Student: A leucine on a short helix, set among acidic residues, marks this site on UPF0250 protein Ssed_3490 from Gammaproteobacteria.

The target sequence is: MLDTKFDELMEFPCAFPYKVVGDASSTLADRVVEVVQRHVPGDYAPTSKTSSKGTYNSITIRVTVQSKEQVETLYTELAAIEGVKRVL

The starting antibody Fv is: VH: QVQLVQSGAEVKKPGASVKVSCKASGYTLTKKTIHWVRQAPGQGLEWMGRIKFKKGKTKYAPRLQDRVTMTRDTSTSTVYMELSSLRSEDTAVYYCARLNNTDRGYWGQGTTVTVSS VL: DVVMTQSPLSLPVTLGQPASISCKSSQSLLIPFGPYYFNWFQQRPGQSPRRLIYWALFQASGVPDRFSGSGSGTDFTLKISRVEAEDVGVYYCMQAYGYPFTFGQGTRLEIK

The two are predicted to dock like this:
């Protein structure tokens, strides 16, 4: 379990901009949304960018989170998606 | 409009204390953290500490911890910063600020404290 | 304390030209997951500071698109794609990785 300073530096509720970087895949954005929906149901319109060589996708999704624990849970779950290299 | 409004300018002699207020206008500070940052004339920014409004928990910069006290009044949505044993190098503009992660942040207008003999 | 070192300290720029400001931390600001605890602030003459970039990469609400942040680890950069007259001021980086929070020395941007 992560132990972060999010509650020291954040005000909740917060529109948190997760940035998920992973191997290029046409399904990555959908898989990101599925993880987010399990924890924070809502209407999401993530944006996607492809690296200059086409190797990676970067998915940005803004999620309104209610607590430090929810932020940490989403980081953990998003990082567990197959092909994900980093969550920012 | 969401604002942080600070008390007015102060002139103090060395060895005195100053207490600066910072009041939220248009909202409550519940679950918010207020930071204090000062800026000496022609100089950069120095973080002094922060107070969590709900429980009043504080964290101070080590350089100032012996002289600074931050408090809050929940009934008026106001925080206070008191600096004791003033020296000439404490002459500065003192800012309160909300430093949240997704917004431009809200800084008070600043309070000039001048320490001169 | 984490030392934040900005360069340049003085930055004269022609209107409409790009500008770039570097900030280096004395230790890595990287964590296993999550953002960099690193921010950029702008202080216009006679005004309070305002946040431009949070977590090294993200524009704060209401900040023009010409401002962008990049970097990782110890090296961070603020870029202005086209400098406008209203951009005159002092720019500060700040780490919020650990207490005490610390700022860079500031970079004064001026129109030449």

How do the two meet?

Tutor: All structures and outcomes here come from computation, with nothing measured experimentally. Numbering runs sequentially along each chain, without an antibody scheme. That leucine is target Leu9, and light-chain aromatics lie against it and against target Phe6, Met10, Phe16 and Pro17. Heavy-chain lysines and arginines form salt bridges with target Glu8 and Glu11. Each step is compared with the incumbent, the best design so far.

Student: What does light-chain F33Y, in CDR-L1, do?

Tutor: It is predicted to be neutral, so the starting design stays. Phe33 rests against target Leu2, Tyr75 and Ala79. Tyrosine keeps the first two, while heavy-chain Asn100 picks up target Met10. The added hydroxyl seems to offer no net advantage.

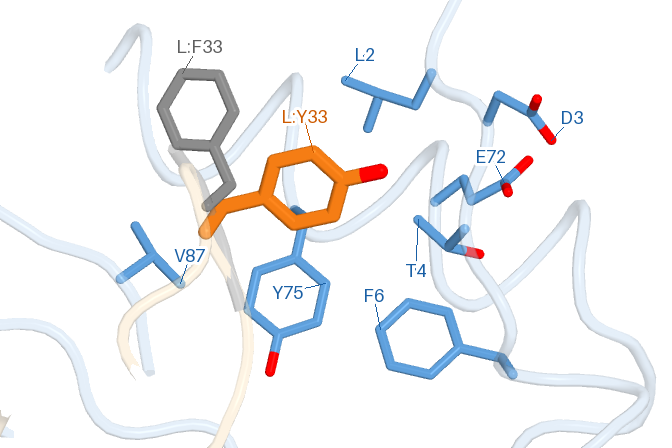
Light-chain F33Y near target Leu2, Phe6 and Tyr75, with the old side chain gray, the new one orange and target residues blue. Here and below, any dashes link polar atoms that lie close in one sampled model; a bond that most other predictions lack is treated as absent in the text.

Student: And light-chain Y37F, in the same loop?

Tutor: This mutation is predicted to be strongly beneficial and gives a new incumbent. The ring keeps target Phe6 and Leu9 and adds Met10, which heavy-chain Asn100 also reaches. Losing the hydroxyl probably suits this greasy patch, where burying a polar group is costly. The gain comes despite a lost salt bridge to target Glu11 and lost hydrogen bonds to Val87 and Lys5.

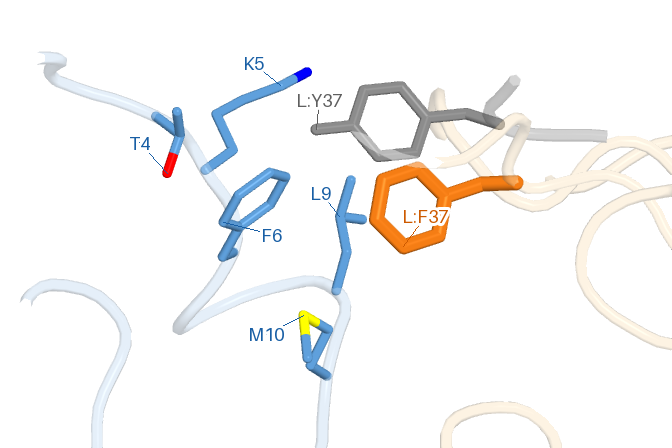
Light-chain Y37F beside target Phe6, Leu9 and Met10.

Student: What about the same exchange in CDR-L3, light-chain Y97F?

Tutor: The prediction is neutral, and Tyr97 remains. Tyrosine lies against target Leu9, whereas phenylalanine only grazes it, so that particular contact appears to matter little.

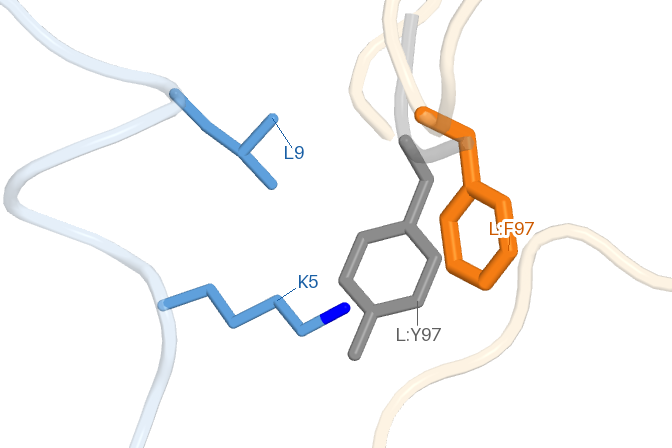
Light-chain Y97F with target Lys5 and Leu9.

Student: How does heavy-chain T102V, in CDR-H3, fare?

Tutor: It too is predicted to be neutral and is not kept. Threonine touches target Cys14 and hydrogen-bonds to the backbone of Ala15. Valine, similar in shape but nonpolar, packs against both, apparently an even trade.

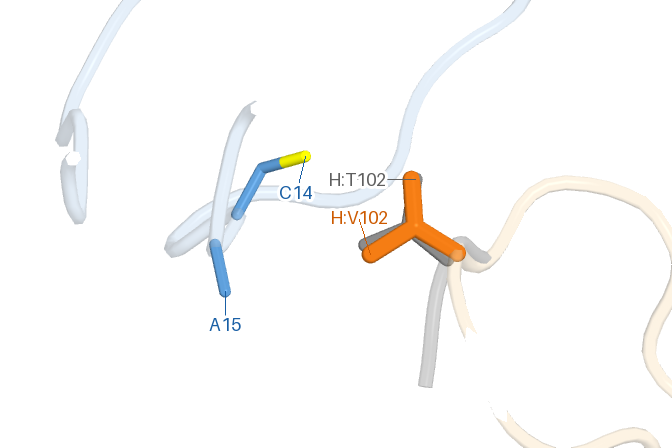
Heavy-chain T102V next to target Cys14 and Ala15.

Student: What happens with light-chain Y54F, in the framework?

Tutor: A neutral effect is predicted, leaving the incumbent in place. The ring stays on target Pro17 but loses its hydrogen bond to Arg62, while heavy-chain Lys32 regains its salt bridge with target Glu11. Either the hydrogen bond is worth little or the changes offset each other.

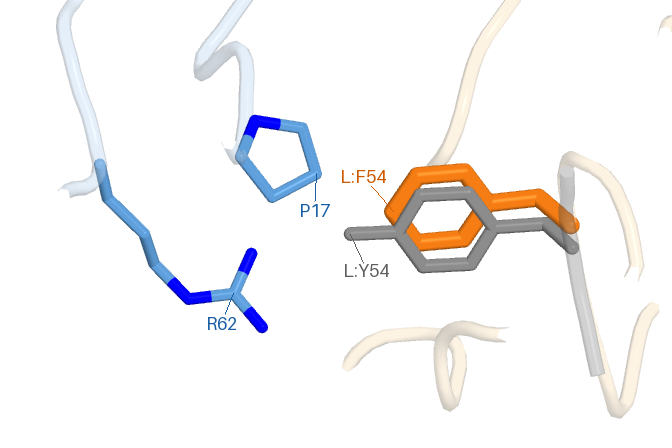
Light-chain Y54F with target Pro17 and Arg62.

Student: And light-chain P35L, back in CDR-L1?

Tutor: That step is predicted to be deleterious, so proline stays. Pro35 contacts target Phe6 and Phe16, and leucine retains only Phe16. Contacts appear elsewhere with target Leu2, Lys5 and Leu9, while others with Met10 and Arg62 disappear. Proline's rigid ring may hold the loop in a shape that fits against Phe6.

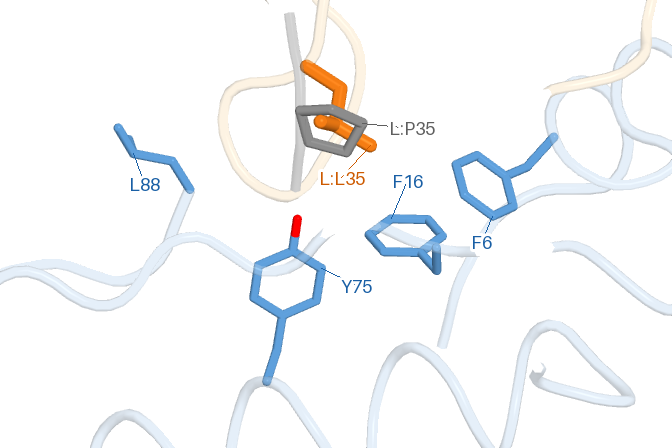
Light-chain P35L among target Phe6, Phe16, Tyr75 and Leu88.

Student: What if light-chain F33N, F58W and G98E come together?

Tutor: The combination is predicted to be beneficial, and all three enter the incumbent. In CDR-L2, Phe58 touches only target Pro17, whereas the larger tryptophan spans Pro17, Lys19 and Thr60. Asn33 keeps target Tyr75 but gives up Leu2 and Ala79. Position 98, in CDR-L3, has no consistent contact before or after. The broader ring is a plausible contributor, but this step alone cannot assign credit.

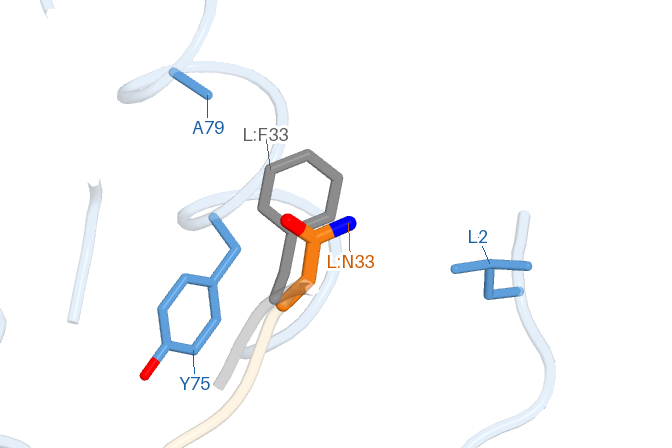
Light-chain F33N near target Leu2, Tyr75 and Ala79.

Student: How about light-chain G34I?

Tutor: It is predicted to be deleterious and is dropped. Gly34 just brushes target Phe6 and Tyr75. Isoleucine packs against Leu2 and Phe6, and two other light-chain residues gain target Lys5. Those added contacts do not explain the result; perhaps this CDR-L1 turn needs glycine's backbone freedom.

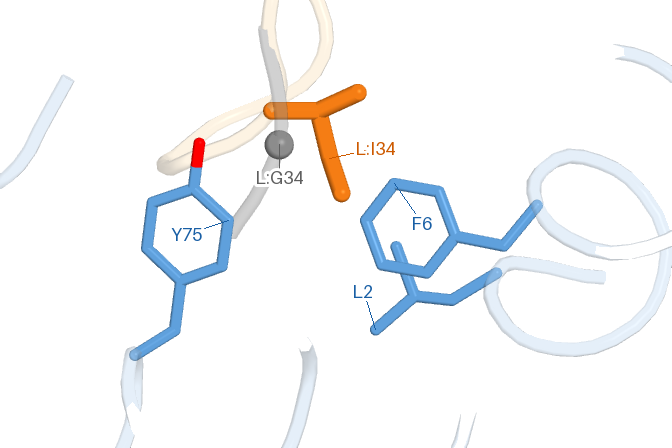
Light-chain G34I beside target Leu2, Phe6 and Tyr75.

Student: What does heavy-chain T102P do?

Tutor: It comes out neutral in the prediction, so threonine stays. Both residues lie against target Cys14, and the loop seems to tolerate proline's restricted backbone.

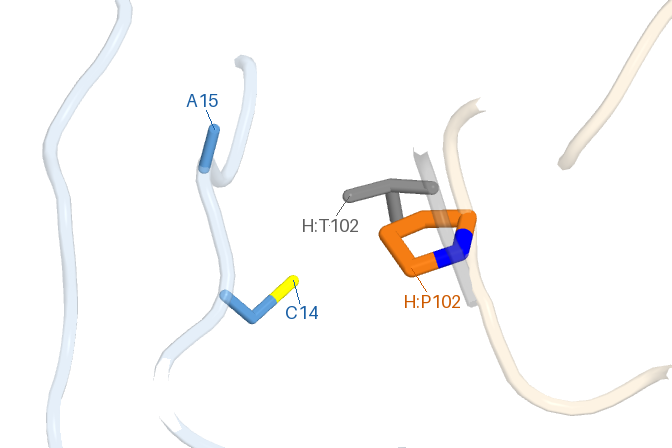
Heavy-chain T102P with target Cys14 and Ala15.

Student: And light-chain W58F on its own?

Tutor: This reversal is predicted to be deleterious, and Trp58 is retained. Phenylalanine holds target Pro17 but no longer reaches Lys19 or Thr60. Heavy-chain Asn100 also loses target Met10 and Glu11, and light-chain Asn33 loses target Tyr75. This isolates one of the three earlier mutations and supports a contribution from tryptophan, probably because its wider face covers more of the target's strands.

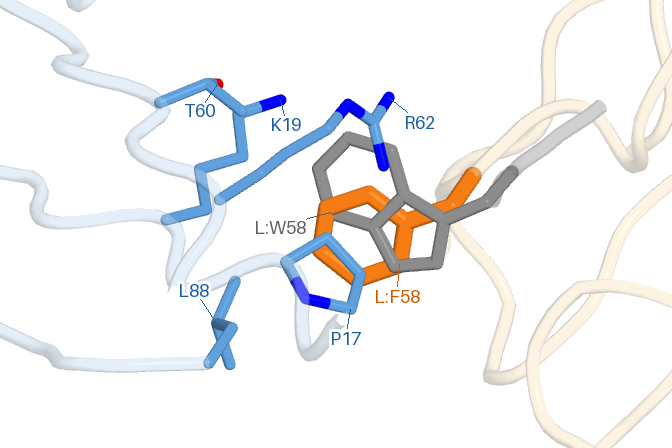
Light-chain W58F near target Pro17, Lys19 and Thr60.

Student: What comes of combining light-chain G34I, F37Y and W58Y?

Tutor: Together they are predicted to be strongly deleterious, so the incumbent stands. Beforehand, Gly34 skims target Phe6 and Tyr75, Phe37 covers the Leu9 patch, and Trp58 covers the Pro17 patch. Afterwards, the antibody cannot be placed reliably on the target, so there are no new contacts to interpret. Earlier steps cast suspicion on G34I and F37Y, but W58Y cannot be judged separately.

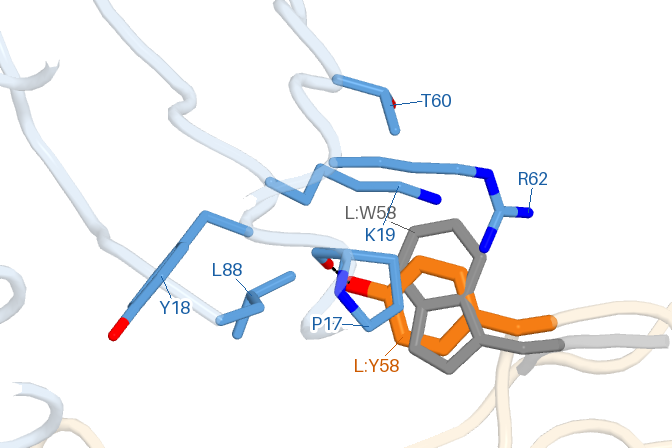
Light-chain W58Y with target Pro17, Lys19 and Thr60.

Student: And light-chain N33G, F37Y and F101L?

Tutor: A strongly deleterious effect is predicted, and none is kept. Gly33 only grazes target Leu2 and Tyr75, where asparagine packs against Tyr75. Tyr37 gains a hydrogen bond to the backbone of target Lys5 but loses Met10. In CDR-L3, shrinking Phe101 to leucine removes its contact with target Leu9, although light-chain Ala96 now touches that residue. Poorer coverage of the hydrophobic patch may be responsible, with each mutation's share unknown.

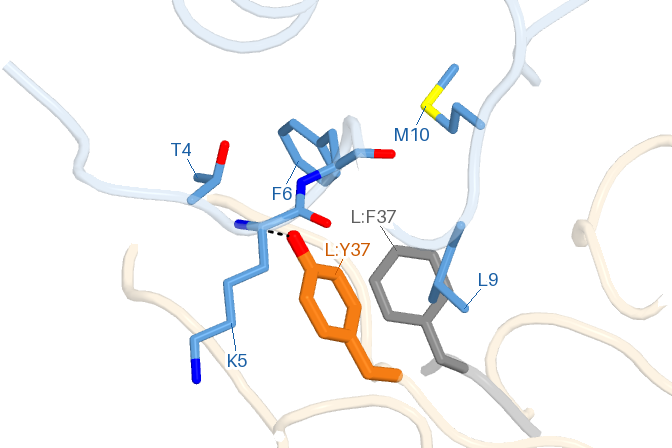
Light-chain F37Y beside target Lys5, Phe6, Leu9 and Met10.

Student: What about heavy-chain T102Y?

Tutor: It is predicted to be neutral, with no change of incumbent. The side chain trades target Cys14 for Leu9, and light-chain Phe37 loses target Met10. Valine, proline and tyrosine all fare about as well as threonine, which suggests a permissive position.

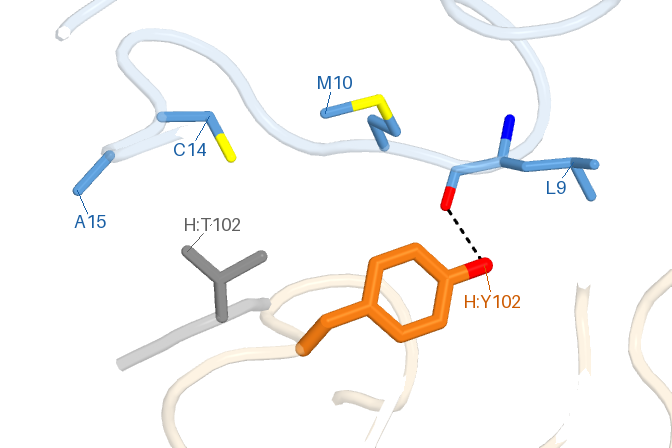
Heavy-chain T102Y among target Leu9, Met10, Cys14 and Ala15.

Student: How does light-chain Y54L turn out?

Tutor: It is predicted to be strongly beneficial and joins the incumbent. Tyr54 touches target Pro17 and hydrogen-bonds to Arg62, while leucine makes no lasting target contact. The antibody shifts, however. Heavy-chain Thr33 now hydrogen-bonds to the backbone of target Asp7 and packs against Glu8, and heavy-chain His35 bonds to the Glu8 backbone. Heavy-chain Asn100 lets go of target Leu9 and Met10. Since phenylalanine here is neutral, removing the aromatic ring is probably what permits a better seating.

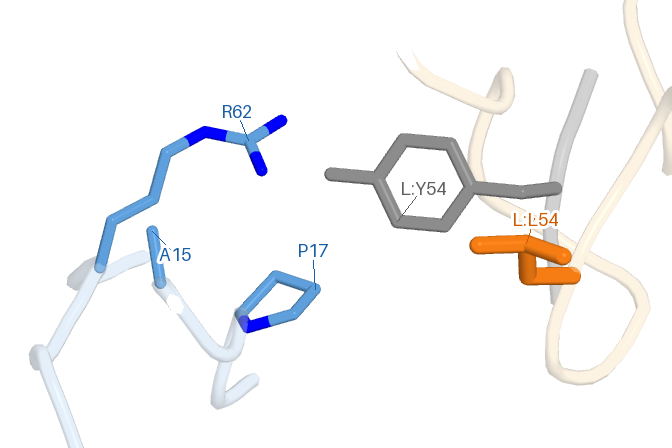
Light-chain Y54L near target Ala15, Pro17 and Arg62.

Student: What about heavy-chain N100H with light-chain L54Y and E98G?

Tutor: That set is predicted to be strongly deleterious and is discarded. In CDR-H3, Asn100 rests on target Glu11, whereas histidine only brushes Leu9 and Glu11. Gly98 loses glutamate's faint contact with target Lys5. Tyr54 recovers target Pro17 and Arg62, and some other earlier contacts return, but heavy-chain Thr33 and His35 lose their hold on target Asp7 and Glu8. This looks like the previous shift being undone, though the other two mutations may contribute.

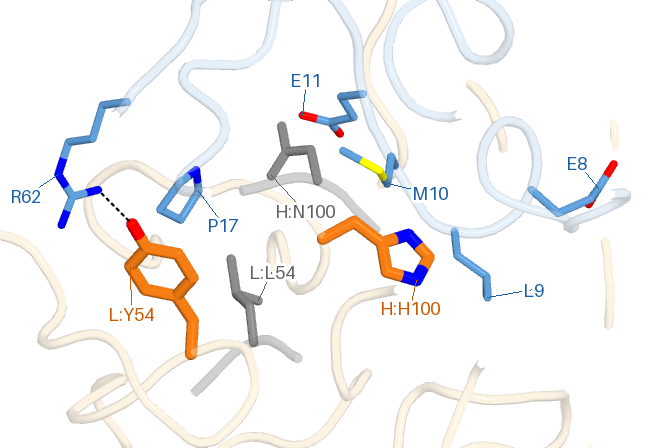
Heavy-chain N100H and light-chain L54Y with target Leu9, Glu11, Pro17 and Arg62.

Student: Which design is best overall?

Tutor: The one carrying light-chain F33N, Y37F, Y54L, F58W and G98E, with the heavy chain unchanged. It is predicted to be far better than the start, and its interface is modelled with confidence.

Its sequence is: VH: QVQLVQSGAEVKKPGASVKVSCKASGYTLTKKTIHWVRQAPGQGLEWMGRIKFKKGKTKYAPRLQDRVTMTRDTSTSTVYMELSSLRSEDTAVYYCARLNNTDRGYWGQGTTVTVSS VL: DVVMTQSPLSLPVTLGQPASISCKSSQSLLIPNGPYFFNWFQQRPGQSPRRLILWALWQASGVPDRFSGSGSGTDFTLKISRVEAEDVGVYYCMQAYEYPFTFGQGTRLEIK

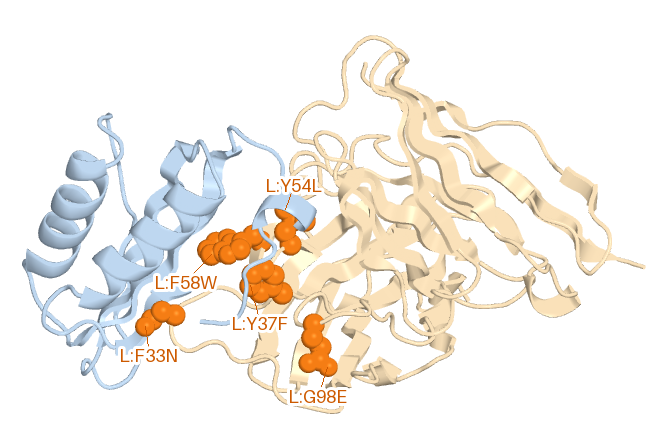
The whole final complex, with the target pale blue, the binder pale orange and side chains that differ from the start as orange spheres.

Student: So what does this target want from a binder?

Tutor: The predictions favor nonpolar cover for target Phe6 and Leu9, with phenylalanine at light-chain 37 alongside light-chain Pro35, Trp55 and Phe101. They favor a broad tryptophan at light-chain 58, across target Pro17, Lys19 and Thr60. At light-chain 54 they prefer leucine to either aromatic tried, apparently letting heavy-chain Thr33 and His35 reach the target backbone. Heavy-chain Lys32, Arg50, Lys52 and Arg98 complement target Asp7, Glu8 and Glu11, although no step tests them, while heavy-chain 102 accepts varied side chains. The changes to avoid are a hydroxyl at light-chain 37, a smaller ring at light-chain 58, and bulky replacements for light-chain Gly34 or Pro35, even when they add contacts.